Researcher: The target is a fungal ABM domain-containing protein: MASLHITWHFAPEHVPTFYEALRPLHEKLVQEKECLYFNVYDIMQQPGVVRLVEIWDCDMKWMAEVQSKKDYYAPFFEATKKISLQPQNIEFMKGVGEFRFMRL
The starting nanobody is: EVQLVESGGGLVQAGGSLRLSCAASGSSSSVLKVGWYRQAPGKQRVVVASILLYGLISYSNSVKGRFTISRDNAKNTVYLQMNSLKPEDTAVYYCWLLGADEKDYWGQGTQVTVSS
Where do they meet?

Modeller: Across target helices and strands. Numbering each chain sequentially, the binder's CDR1 lies against target M60, E65 and F92. CDR2 covers target A64, S68, Y73, F77, Q88, I90 and F92, while CDR3 reaches target M60, K61 and K94. All structures and binding effects here come from computer models, not measurements.

Researcher: L32N with Y54G: good idea or bad idea for binding?

Modeller: Bad idea; predicted binding drops sharply. In CDR1, L32 lay against target M60 and F92, and in CDR2, Y54 covered target S68, Y73, F77 and I90. The mutant has no reliable pose. Losing hydrophobic surface probably hurts, though the two mutations can't be separated.

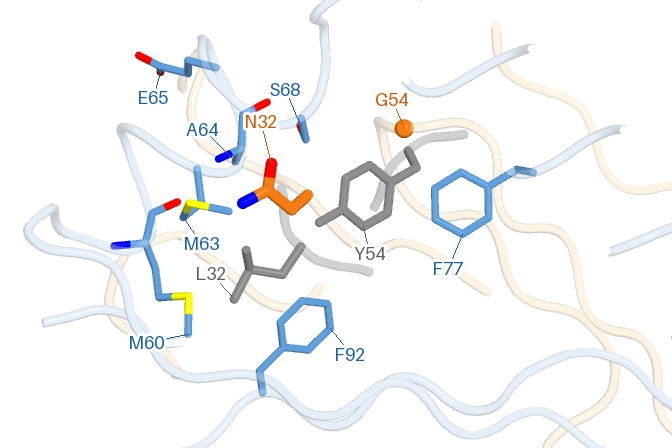
Y54G and L32N laid onto the earlier pose near target M60, F77 and F92, with old side chains gray, new ones orange and target residues blue. Here and below, any dashes link polar atoms that lie close in one sampled model; a bond that most other predictions lack is treated as absent in the text.

Researcher: Rate K33Q as positive, negative or null for affinity.

Modeller: Positive, the model says, and it joins the baseline. Both side chains touch target F92, and neutral glutamine may suit that nonpolar ring better. Binder S58 gains contact with target P87, and binder L98 with F92, although binder L53 leaves target A64.

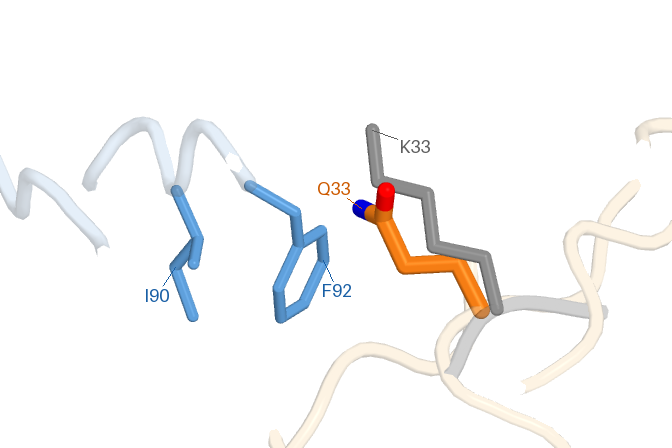
K33Q beside target I90 and F92.

Researcher: Which way does L53M shift affinity?

Modeller: Neither way; predicted affinity holds, so the baseline stays. Methionine keeps leucine's contacts with target S68 and F92 and adds M63 and A64. Binder Q33 loses F92, which may offset that.

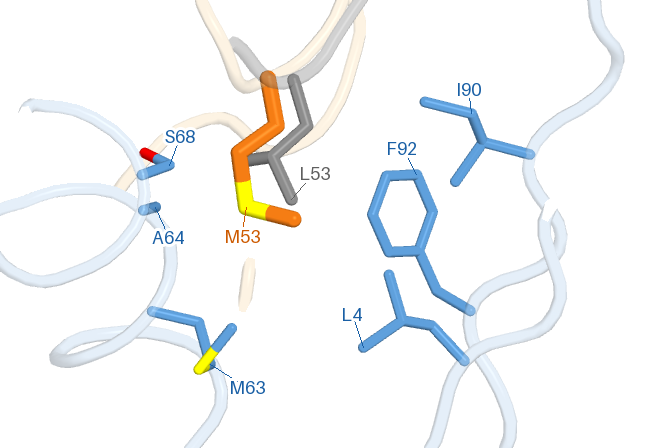
L53M among target M63, A64, S68 and F92.

Researcher: Is S30D a downgrade from the baseline?

Modeller: Yes, a predicted downgrade. In CDR1, serine hydrogen-bonds to target E65. Aspartate trades that for a salt bridge to target K61, but puts a negative charge beside E65, which plausibly outweighs the gain.

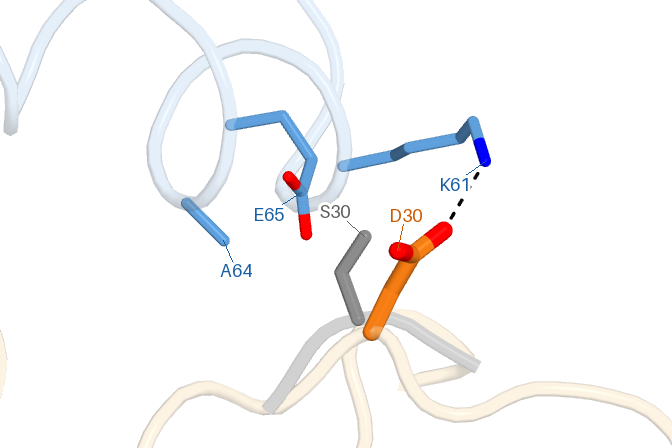
S30D near target K61 and E65.

Researcher: Any binding penalty from Y59R?

Modeller: None predicted, and no bonus either, so tyrosine stays. Both side chains only graze target P87 from CDR2, leaving little to change.

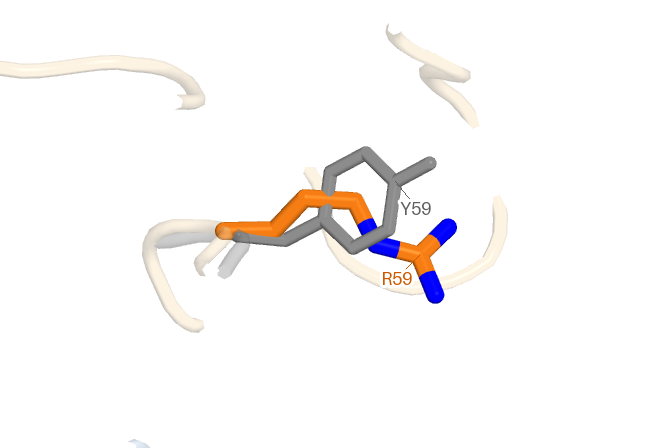
Y59R, with no target residue near enough to draw.

Researcher: Is L52D a good idea?

Modeller: It is; computed affinity rises, and this becomes the baseline. Aspartate touches target I90 as leucine did, an unexpected neighbour for a charge. Binder L53 gains target M63 and A64, while binder Q33 loses target F92 and binder E102 its salt bridge to target K94. CDR2 may settle better, but the contacts don't clearly explain the gain.

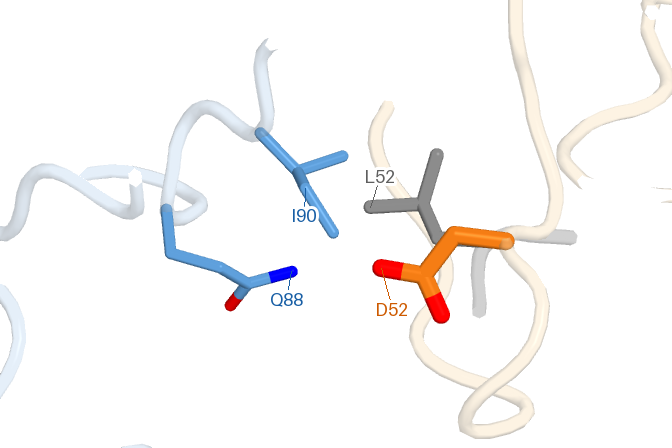
L52D beside target Q88 and I90.

Researcher: How would you rate S29V?

Modeller: Null, by prediction, and it isn't kept. Neither serine nor valine makes lasting target contact from this CDR1 position.

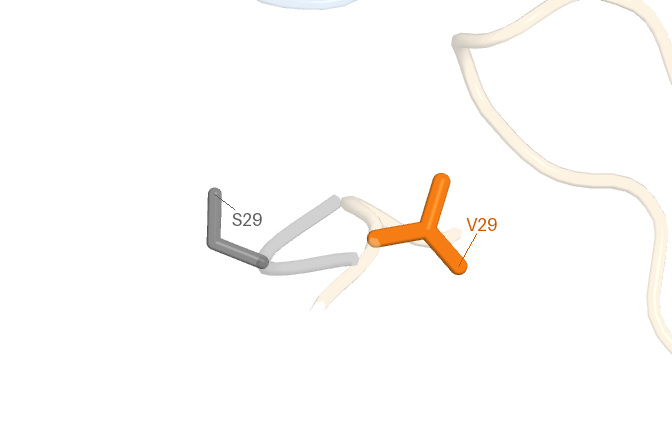
S29V, with the old binder laid onto the new pose and no target residue near enough to draw.

Researcher: Predict the direction for Y54F with L56I.

Modeller: Downward; affinity is expected to drop. Phenylalanine keeps tyrosine's partners, and isoleucine keeps leucine's, target F77 and Q88. Binder D52 gains a hydrogen bond to Q88, while binder L53 loses target A64. The missing hydroxyl or altered branching could matter, but the contacts don't say which.

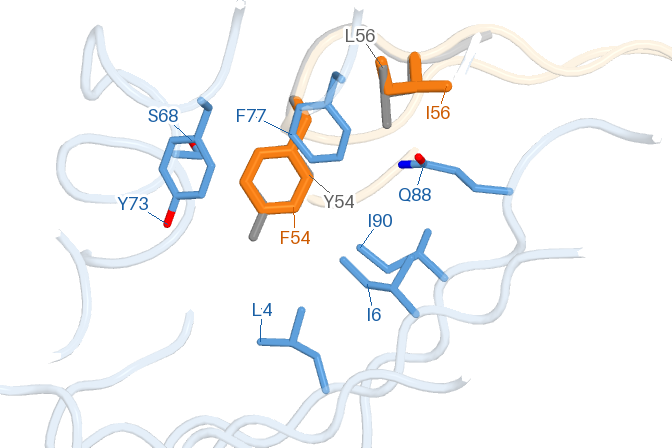
Y54F and L56I among target Y73, F77, Q88 and I90.

Researcher: Should L53M with Y59H count as a downgrade?

Modeller: No, a predicted upgrade, and both enter the baseline. M53 keeps target M63, A64, S68 and F92 and adds a backbone hydrogen bond with target K69. Histidine, like tyrosine, only skims target P87, and binder S58 loosens from it. The new bond may help, but L53M alone was neutral before D52 arrived, so neither mutation can claim the credit.

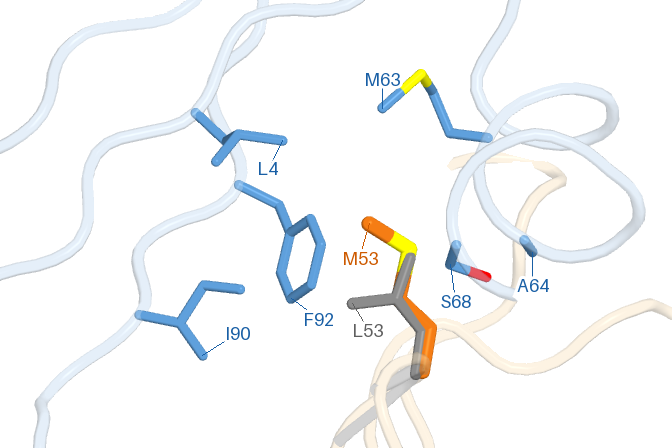
L53M against target M63, A64, S68 and F92.

Researcher: Does L56E with L98Y carry a penalty?

Modeller: Yes, a predicted penalty. Glutamate stays against target F77 and Q88 and forms a salt bridge with target K81. In CDR3, tyrosine meets target F92 as leucine did. Binder Q33 gains target I90 and F92, and binder E102 swaps packing for a salt bridge at target K94. A charge against F77 may cost more than these repay, or the bulkier tyrosine may fit poorly.

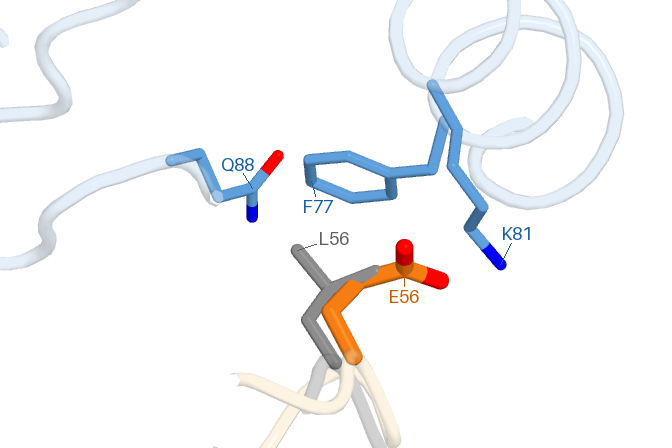
L56E near target F77, K81 and Q88.

Researcher: V31A: good or bad for binding?

Modeller: Neither, really; modelled binding holds steady and valine stays. Both residues just brush target A64, so this CDR1 side chain seems to contribute little.

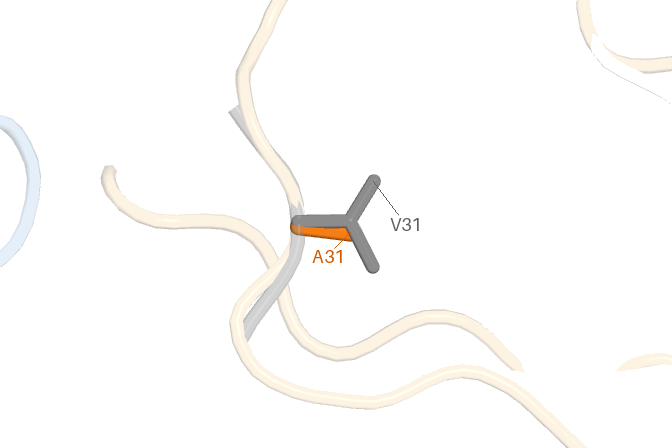
V31A, with no target residue near enough to draw.

Researcher: Positive, negative or null for D52G?

Modeller: Strongly negative in the prediction. Glycine gives up the contact with target I90, and binder M53 loses its backbone hydrogen bond with target K69. Leucine and aspartate both reached I90, so a side chain here may brace CDR2, which glycine would leave more flexible.

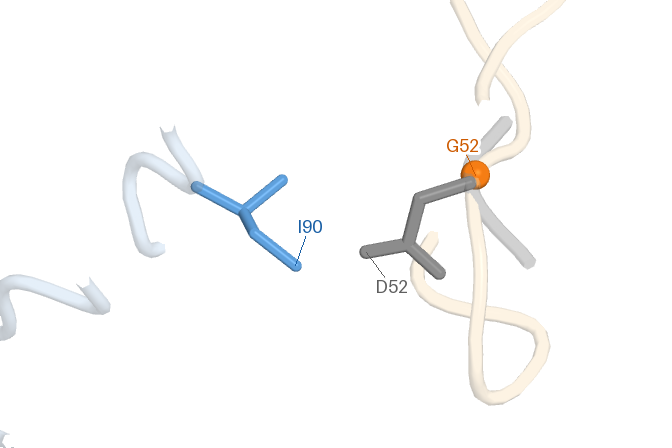
D52G beside target I90.

Researcher: Where does affinity go with Y54V and S58V?

Modeller: Steeply downward, as modelled. V54 keeps target S68 and F77 but loses Y73 and I90. V58 rests against target Q86 and P87, where serine had only grazed P87 and Q88. The pose shifts: binder Q33 gains a hydrogen bond to the Q88 backbone, but binder D52 leaves I90 and binder M53 leaves target M63. Losing the ring is a plausible cause, though S58V may contribute.

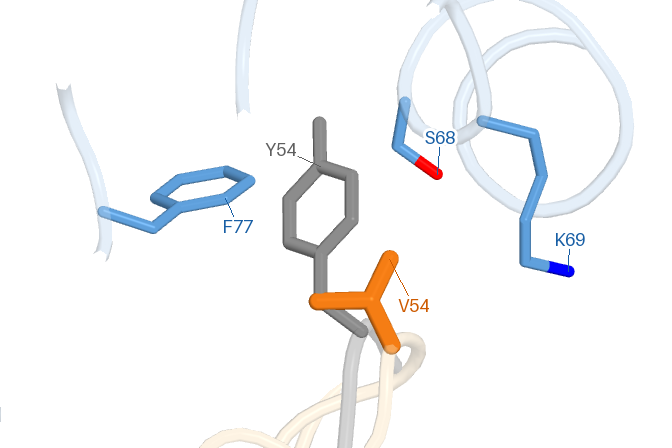
Y54V near target S68, K69 and F77, with the old binder laid onto the new pose.

Researcher: Is L32Y with S58E a step down?

Modeller: Yes, a large predicted one. Tyrosine keeps target M60 and F92 and adds M63 and A64, glutamate settles against target P87, and binder Q33 regains F92. The added contacts don't explain the fall. Crowding at binder position 32 or an unpaired charge at 58 might.

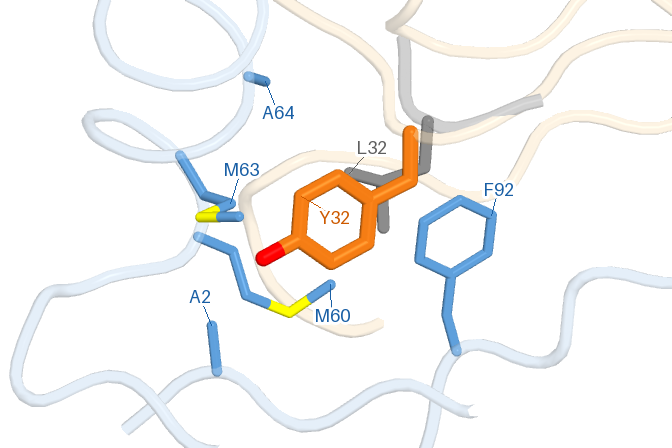
L32Y among target M60, M63, A64 and F92.

Researcher: Any penalty from S30Y with M53L?

Modeller: Yes, a heavy predicted penalty. Tyrosine preserves the hydrogen bond to target E65 and also reaches target K61. Leucine keeps methionine's packing partners but loses the backbone hydrogen bond with target K69. Binder E102 regains its salt bridge to target K94. That lost bond, the bulk at position 30, or both could be responsible.

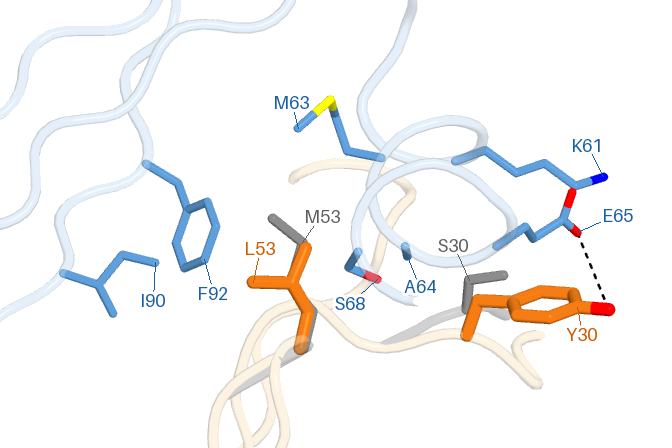
M53L and S30Y near target K61, E65, S68 and F92.

Researcher: Are M53I and L56V together a good idea?

Modeller: A bad one; predicted binding drops. Both keep their packing partners, but the bond with target K69 goes again. A hydrogen bond from binder D52 to target Q88 and the E102 salt bridge don't compensate. Side chains that branch next to the backbone may suit this loop less well, though neither mutation is isolated.

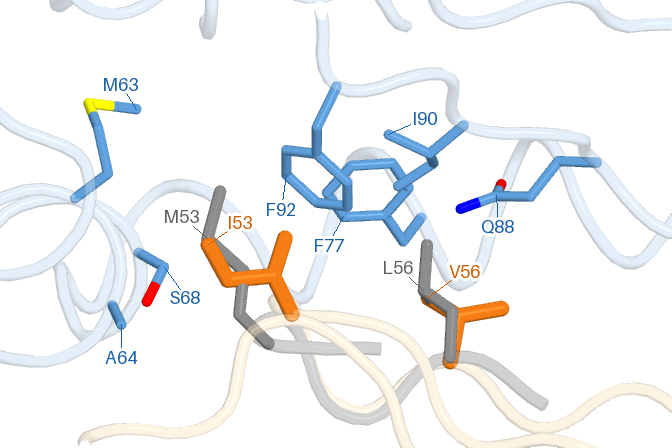
M53I and L56V among target M63, S68, F77 and Q88.

Researcher: Rate Y54A.

Modeller: Strongly negative, computationally, with no dependable pose. A methyl group can't span target S68, Y73, F77 and I90 as tyrosine does. This single mutation is the clearest evidence that the large side chain anchors the binder.

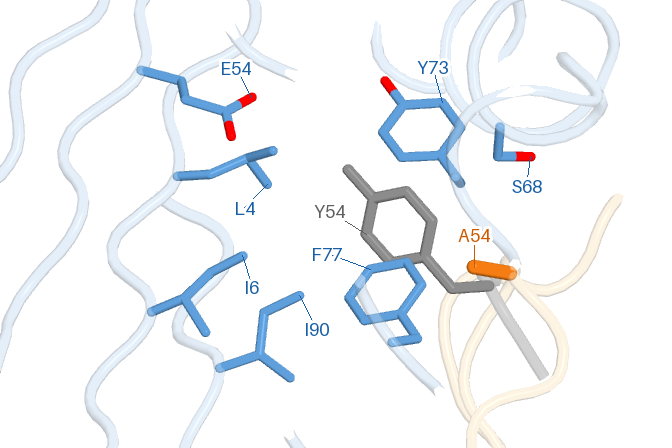
Y54A near target S68, Y73, F77 and I90.

Researcher: Which design comes out best?

Modeller: The one carrying K33Q, L52D, L53M and Y59H, with a confidently modelled interface and far better predicted binding than the start: EVQLVESGGGLVQAGGSLRLSCAASGSSSSVLQVGWYRQAPGKQRVVVASIDMYGLISHSNSVKGRFTISRDNAKNTVYLQMNSLKPEDTAVYYCWLLGADEKDYWGQGTQVTVSS

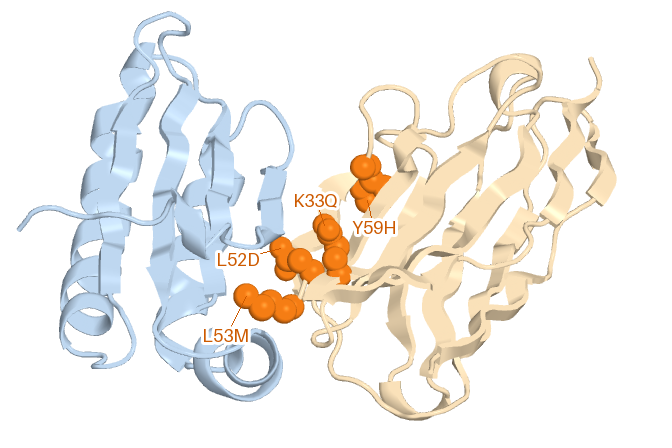
The final complex, target pale blue and binder pale orange, with side chains that differ from the start as orange spheres.

Researcher: What does this target want from a binder?

Modeller: The predictions favor a mostly hydrophobic CDR2 core: tyrosine at 54 against target Y73, F77 and I90, methionine at 53 across target M63, A64, S68 and F92, and leucine at 56 by target F77. Binder position 52 needs a side chain reaching target I90, with aspartate the best tried.

Around that core, they favor binder L32 and L98 against target F92, neutral glutamine at 33, and serine at 30 bonding to target E65. Binder A100 and E102 complete the interface near target M60, K61 and K94 but were never varied, while binder positions 29, 31 and 59 look tolerant.

They argue against shrinking binder position 54, putting glycine at 52, or placing an acid beside target E65. Extra contacts or salt bridges alone are no guarantee of better predicted binding.